# Nanobody designs against a Streptomyces acyl carrier protein

Target, acyl carrier protein from Streptomyces: MTVPTVPTREEIVAQLAEILHEVAGVVPAEVTEEKSLVEELDVDSLAMAEVIVVAEERFGIELPEEEMKDMRTVLDIVIRVEKRAAS

Starting nanobody, numbered sequentially rather than by an antibody scheme: QVQLVESGGGLVQPGGSLRLSCAASGITSGYNFMGWYRQAPGKQRELVARSYTSSRSKYADSVKGRFTISRDNDKSTVYLQMNSLKPEDTAVYYCNIREFPPGTFDGTDSWGQGTQVTVSS

In silico complex, binder last:
Amino acid sequence: MTVPTVPTREEIVAQLAEILHEVAGVVPAEVTEEKSLVEELDVDSLAMAEVIVVAEERFGIELPEEEMKDMRTVLDIVIRVEKRAAS
Amino acid sequence: QVQLVESGGGLVQPGGSLRLSCAASGITSGYNFMGWYRQAPGKQRELVARSYTSSRSKYADSVKGRFTISRDNDKSTVYLQMNSLKPEDTAVYYCNIREFPPGTFDGTDSWGQGTQVTVSS
Repeated sequence: MTVPTVPTREEIVAQLAEILHEVAGVVPAEVTEEKSLVEELDVDSLAMAEVIVVAEERFGIELPEEEMKDMRTVLDIVIRVEKRAAS
Repeated sequence: QVQLVESGGGLVQPGGSLRLSCAASGITSGYNFMGWYRQAPGKQRELVARSYTSSRSKYADSVKGRFTISRDNDKSTVYLQMNSLKPEDTAVYYCNIREFPPGTFDGTDSWGQGTQVTVSS
């Protein structure tokens, strides 16, 4: 990687939409930051664990799985990616 | 309450192999992750290997290519095959299970009491 830049929120959401599609079959166009992972996108705990592992790889960050309980919306993941990518 | 019983630890020469087993009982959720952590004297407990789904596992960088986690769901047992052991692998190895109620990401951890692995000539 030449010069690391902190991804924009829009870039993070787009990458998460791809991950959610790959892992859980979510339609990427339905992924917006305010969407509920369980209630609106139908993501269960097994799919969520896989999303976290893939996100760690793609963003080059660590997302502790004990924080899963605090990730109710797409935005909750986005905020954590932003925080870890900026550090 | 989930109970975890580790076995298979011991003393082994550098370059040797051990296979750890962890038998779980009392599992109450169909959604759970199983894994192995270790703690060396004076160090914090660290992840060694984690089995998430049937096809997804995670390993500490220090053990990649040498250790393999596997799971037998019929026996509720997780294994850690440890090859090419080094003195740096000396630690107490703990089995862990994290259970998730349906519809929630709030997991509950259960831990074994640990099994000692010592790599020394």

All structures and effects described here were predicted by computation, and none was tested experimentally.

## Design 1

Against the starting nanobody, the variant with G to I at position 103 and D to L at position 106 lost on predicted affinity and was dropped. In CDR3, G103 had grazed target V38, and D106 had rested against target K69. The variant could not be placed reliably, but added bulk or the loss of an acid beside lysine may have hurt.

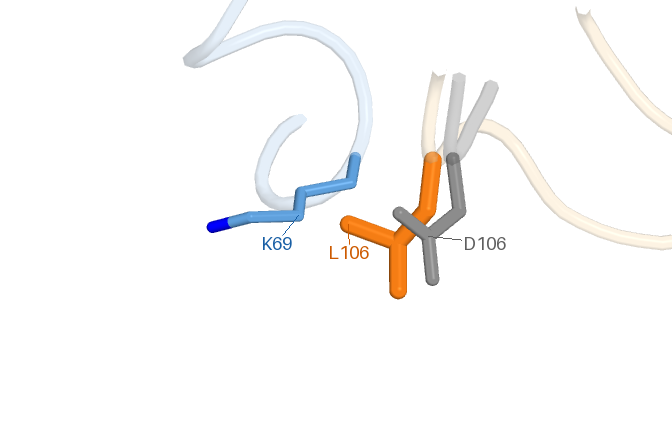
D to L at position 106 near target K69, overlaid on the earlier pose, with the old side chain gray, the new one orange and target residues blue. The close-ups each come from a single predicted structure, whose polar contacts are dashed; the description keeps to bonds found in a majority of the models.

## Design 2

Mutating K to G at position 58 and D to S at position 106 probably loosened binding, so the starting nanobody remained the current lead. K58, in CDR2, had formed a salt bridge with target E56. No dependable complex emerged, although both mutations removed a charge that complemented its target neighbour.

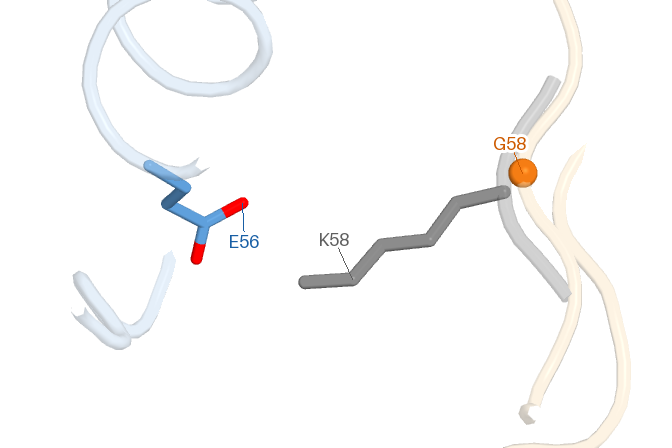
K to G at position 58, overlaid on the earlier pose beside target E56.

## Design 3

The sequence containing F to I at position 33 and Y to F at position 52 was predicted to bind more loosely and was set aside. F33, in CDR1, had covered target A49, E65 and M68, while Y52, in CDR2, had leaned on target V53. The new arrangement was uncertain, and either the lost ring at 33 or the lost hydroxyl at 52 could have mattered.

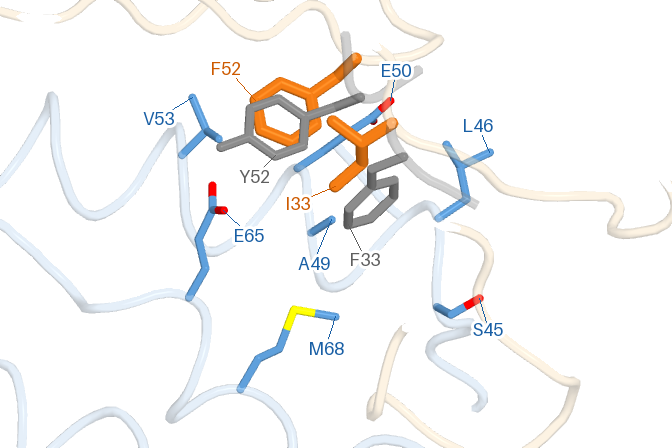
F to I at position 33 and Y to F at position 52, with target A49, V53, E65 and M68.

## Design 4

For F to V at position 33, F to Y at position 100 and F to R at position 105, the likely result was worse binding, and none was kept. In CDR3, F100 had touched target S45 and M68, and F105 had nestled among target L37, V38, V43, D44, S45, M48 and M68. The variant's contacts were unresolved, but a charged arginine plausibly suited that largely nonpolar pocket poorly.

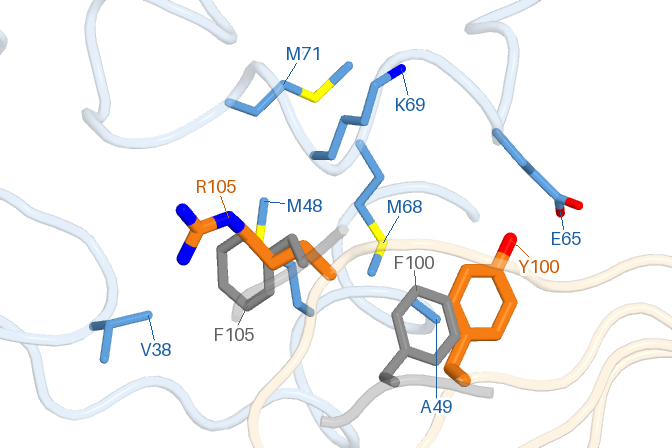
F to R at position 105 and F to Y at position 100, with target V38, M48 and M68.

## Design 5

In the calculations, R to Y at position 50 with R to S at position 98 appeared to compromise binding, leaving the current lead unchanged. R50 in CDR2 and R98 in CDR3 had both formed salt bridges with target E65, and R98 had also touched target E66. No trustworthy placement was found, but neutral replacements would have left these helix glutamates without their positive partners.

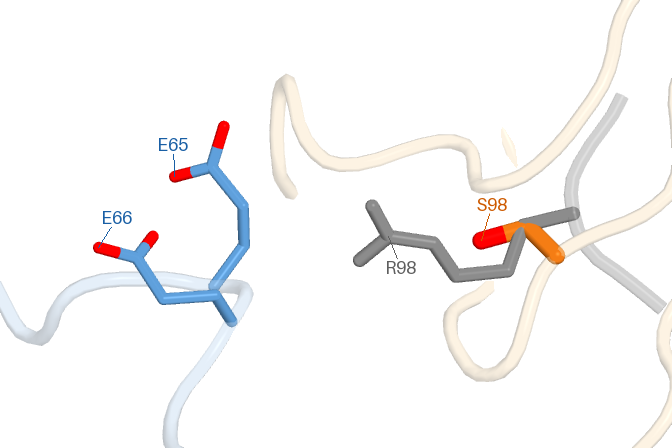
R to S at position 98, with target E65 and E66.

## Design 6

With R to E at position 98 and F to D at position 100, the modelled association was weaker than in the current lead, which was retained. The binding geometry was unclear. Glutamate at 98 would be expected to repel target E65, and aspartate was a poor chemical substitute for a ring lying against target M68.

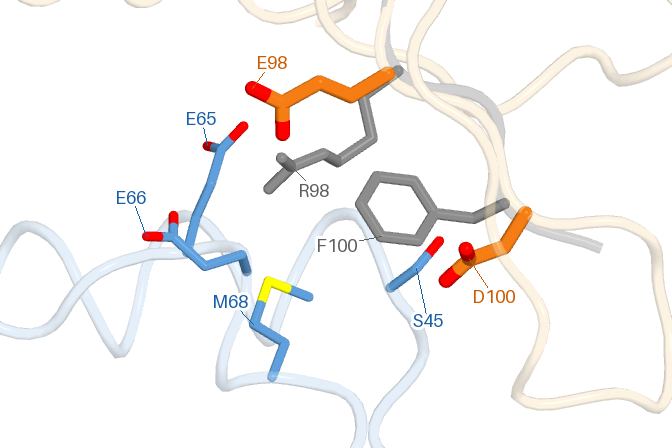
R to E at position 98 and F to D at position 100, overlaid on the earlier pose near target S45, E65, E66 and M68.

## Design 7

Against the current lead, the variant with F to L at position 33, K to Q at position 58 and F to L at position 105 lost on predicted affinity and was discarded. It gave no reliable complex. Leucine preserved hydrophobicity but offered less surface than either ring, and glutamine could not reproduce the salt bridge to target E56.

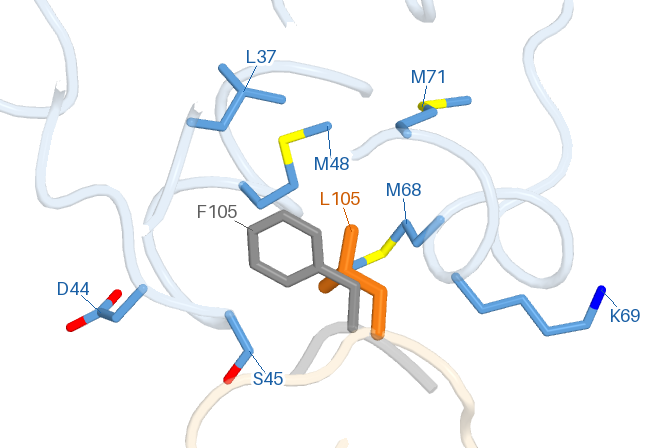
F to L at position 105, overlaid on the earlier pose among target L37, M48 and M68.

## Design 8

Mutating G to F at position 103 and F to W at position 105 probably loosened binding, and the pair was not adopted. Both mutations enlarged CDR3 where it approached target V38. Crowding was a possible cause, although the model was too uncertain to locate any clash.

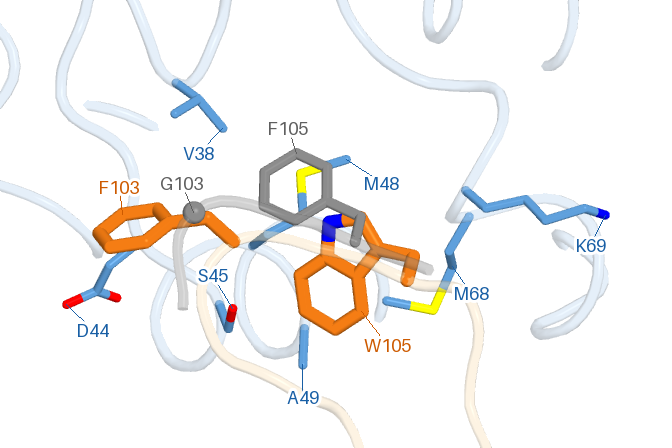
F to W at position 105 and G to F at position 103, with target V38, M48 and M68.

## Design 9

The sequence containing F to L at position 33 and Y to R at position 52 was predicted to bind more loosely, so the current lead stood. Its contacts could not be established. Aromatic rings had faced A49 and V53 on a target helix, and the flexible replacements may have covered these small nonpolar residues less well.

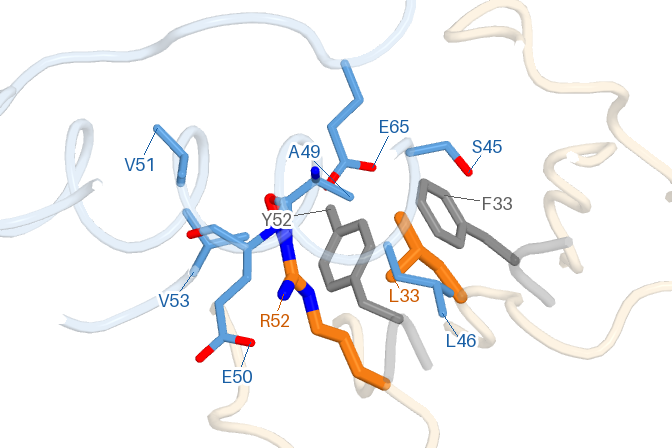
Y to R at position 52 and F to L at position 33, with target A49, E50, V53 and E65.

## Design 10

For R to H at position 56, T to S at position 104 and D to R at position 106, the likely result was worse binding, and none was retained. R56, in CDR2, had formed a salt bridge with target E50, while T104 had only brushed target S45. No secure orientation emerged, but arginine at 106 would have brought a like charge toward target K69.

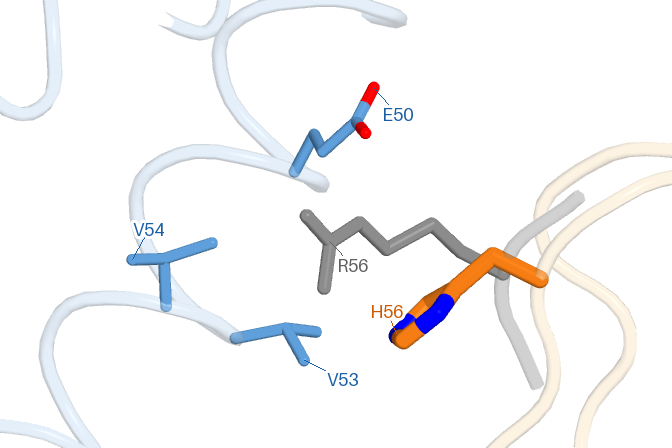
R to H at position 56, overlaid on the earlier pose near target E50, V53 and V54.

## Design 11

In the calculations, N to S at position 32 with F to Y at position 105 appeared to boost binding, and this design became the current lead. Y105 stayed against target L37, V38, S45, M48 and M68. It gained a hydrogen bond to the backbone of target V43, in a loop, while the backbone bond from position 105 to target K69 disappeared. Binder R98 also lost touch with target E66.

Position 32, in CDR1, made no persistent contact before or after. A hydroxyl anchoring the ring in its pocket was therefore the more evident explanation, though neither mutation was tested alone.

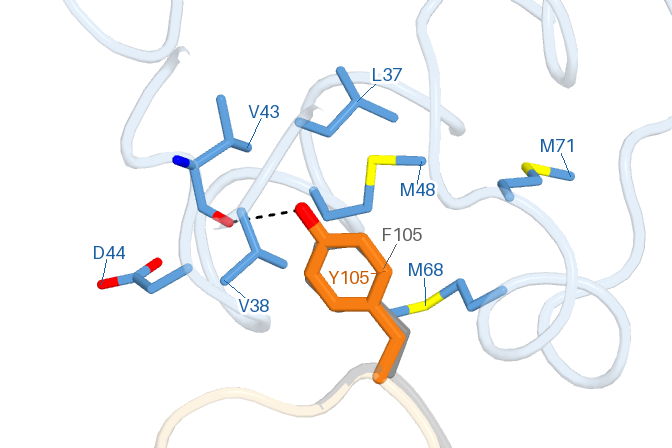
F to Y at position 105, with target L37, V38, V43, M48 and M68.

## Design 12

With R to L at position 56, S to T at position 57 and D to E at position 106, the modelled association was stronger than in the current lead, and all three were carried forward. In the preceding model, R56 had touched target V53 without its earlier salt bridge. L56 lay against both target V53 and E50, perhaps providing a better nonpolar fit on that helix.

E106 kept an acid against target K69, and binder Y105 gained contact with target V43. Position 57 had no lasting contact in either form. The individual contributions could not be separated.

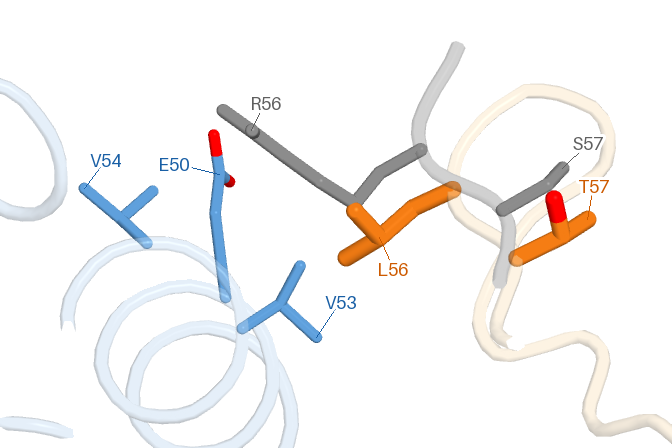
R to L at position 56 and S to T at position 57, with target E50, V53 and V54.

## Design 13

Against the current lead, the variant with L to V at position 56 and Y to S at position 105 lost heavily on predicted affinity and was dropped. It could not be positioned with confidence. Serine was probably too short to fill the pocket or reach the target V43 backbone, and valine offered less reach toward target E50 and V53.

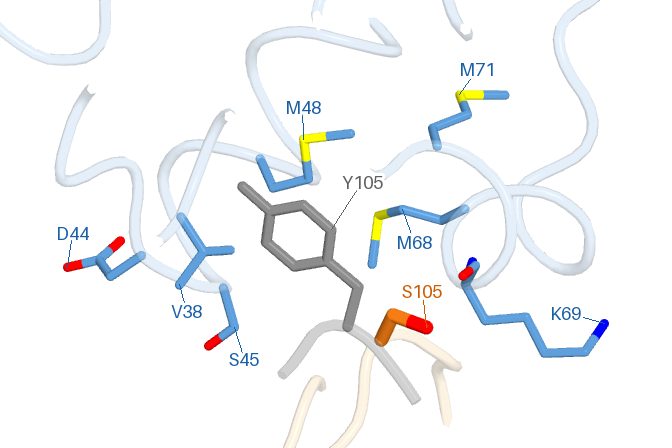
Y to S at position 105, with target V38, M48 and M68.

## Design 14

Mutating R to D at position 50 and Y to F at position 105 probably loosened binding greatly, and neither was kept. The contacts were unresolved, but the reversion removed the hydroxyl available to target V43, and aspartate replaced a salt-bridge partner of target E65 with a like charge. Because F105 had been accommodated in the starting complex, the charge reversal was a plausible major cause.

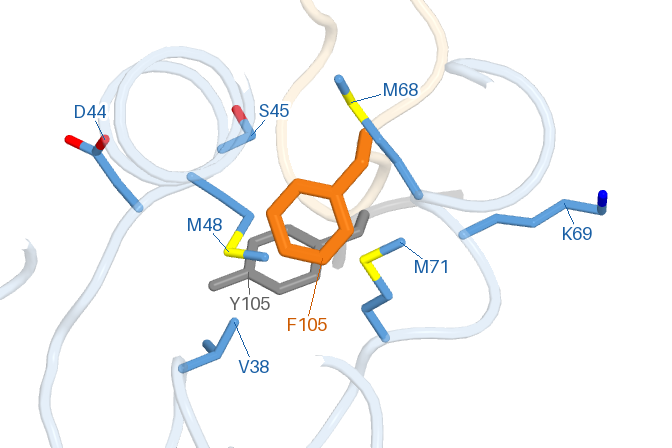
Y to F at position 105, with target V38, D44, M48 and M68.

## Design 15

The sequence containing Y to Q at position 52 and G to W at position 103 was predicted to bind far more loosely and was set aside. In the current lead, Y52 lay over target A49 and V53 and hydrogen-bonded to target E65. No credible complex was obtained. Glutamine may have failed to fill both roles, and tryptophan may have crowded CDR3 near target V38.

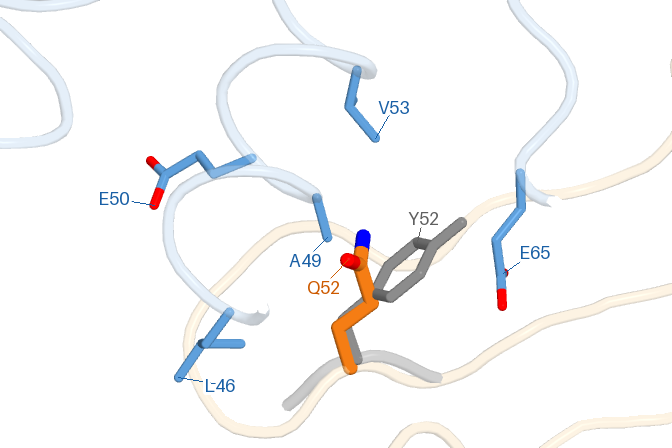
Y to Q at position 52, overlaid on the earlier pose near target A49, V53 and E65.

## Design 16

For F to L at position 100 and G to S at position 103, the likely result was much better binding, and this design became the current lead. L100 kept contact with target S45 but not M68, while S103, like glycine, only skimmed target V38. Between them, binder P101 and P102 gained backbone hydrogen bonds to target S45, and P102 settled against target D44.

Contacts of binder F33 with target E65 and binder Y105 with target D44 were lost. The pair seemed to help by reseating the CDR3 backbone, although neither mutation could be credited alone.

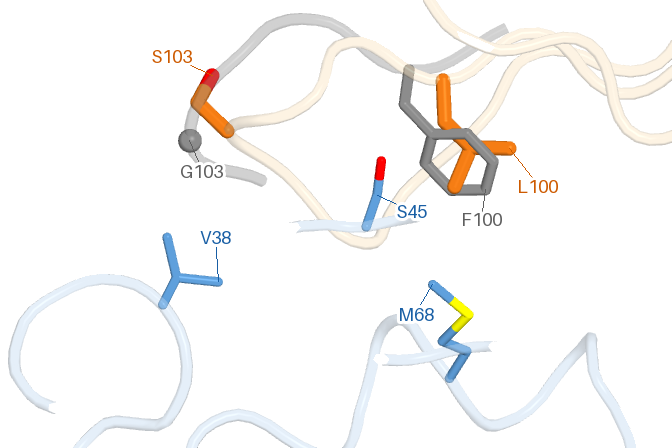
F to L at position 100 and G to S at position 103, with target V38, S45 and M68.

## Design 17

In the calculations, Y to G at position 31 with F to Y at position 33 appeared to compromise binding severely, so the current lead was retained. Y31, in CDR1, had hydrogen-bonded to target D44 and covered D44 and L46, whereas glycine scarcely reached L46. Y33 stayed against target L46 and A49 and added a hydrogen bond to the L46 backbone.

Elsewhere, binder Y37 lost its hydrogen bond to target E66, binder T53 left target L46, and binder R98 lay less closely against target E65. New contacts from binder L56 to target V53 and binder L100 to target S45 and M68 apparently did not compensate.

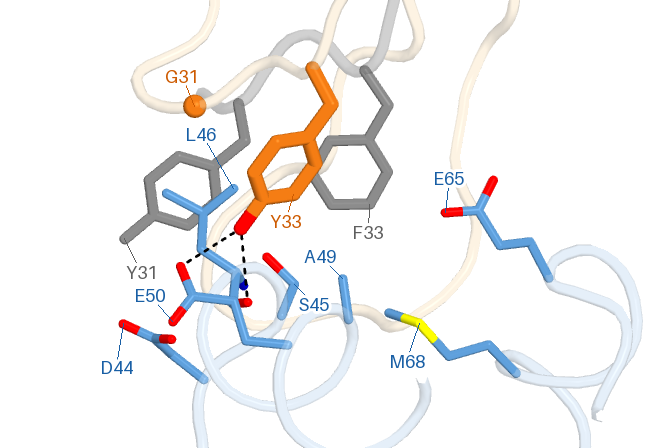
F to Y at position 33 and Y to G at position 31, with target D44, L46 and A49.

## Design 18

With F to Y at position 33 and P to L at position 102, the modelled association was much weaker than in the current lead, and neither was adopted. L102 preserved proline's contact with target D44 and backbone bond to target S45. Y33 still touched target A49 but no longer L46.

Binder Y31 lost its hold on target D44, and binder Y37 its hydrogen bond to target E66, although binder L56 gained target V53. The added hydroxyl may have shifted CDR1, or the loss of proline may have made CDR3 more flexible.

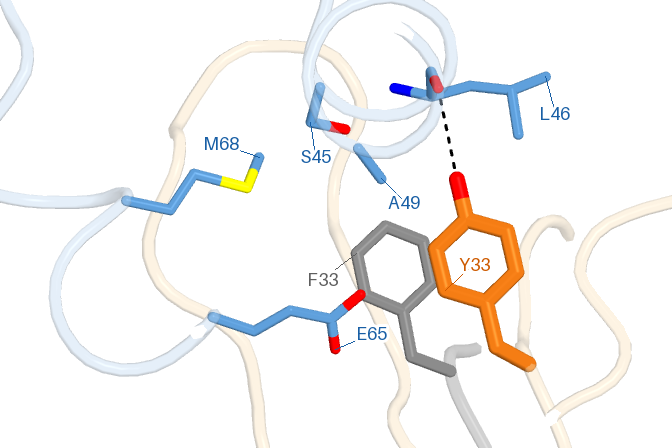
F to Y at position 33, with target L46, A49 and M68.

## Final design and target preferences

Design 16 was the best overall, with a confidently modelled interface and far better predicted binding than the start. It carried S32, L56, T57, L100, S103, Y105 and E106.

Final sequence: QVQLVESGGGLVQPGGSLRLSCAASGITSGYSFMGWYRQAPGKQRELVARSYTSSLTKYADSVKGRFTISRDNDKSTVYLQMNSLKPEDTAVYYCNIRELPPSTYEGTDSWGQGTQVTVSS

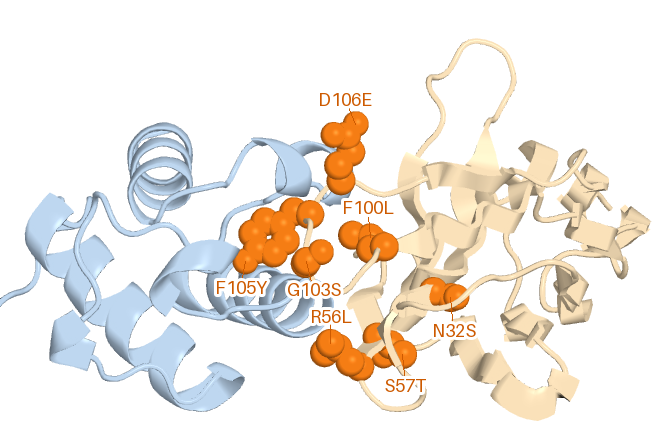
The whole final complex, with the target pale blue, the binder pale orange and side chains that differ from the start as orange spheres.

The predictions favored a tyrosine at binder position 105, filling the pocket of target L37, V38, M48 and M68 and bonding to the V43 backbone. Nearby, they favored L100 with a small residue at 103, alongside the P101 and P102 backbone bonds to target S45. Binder Y31, F33, Y52, T53 and L56 covered the target surface from D44 to V53, with Y31 and Y52 also bonding to target D44 and E65.

Complementary charges were favored as well: binder R50 and R98 at target E65, binder K58 at target E56, and an acid at binder position 106 beside target K69. Framework Y37 added a hydrogen bond to target E66.

The predictions disfavored designs that removed or reversed those charges, put bulk at 103, replaced Y31, F33, Y52 or P102, or placed a nonaromatic residue or tryptophan at 105. Every design combined mutations, so these single-position preferences remained inferences.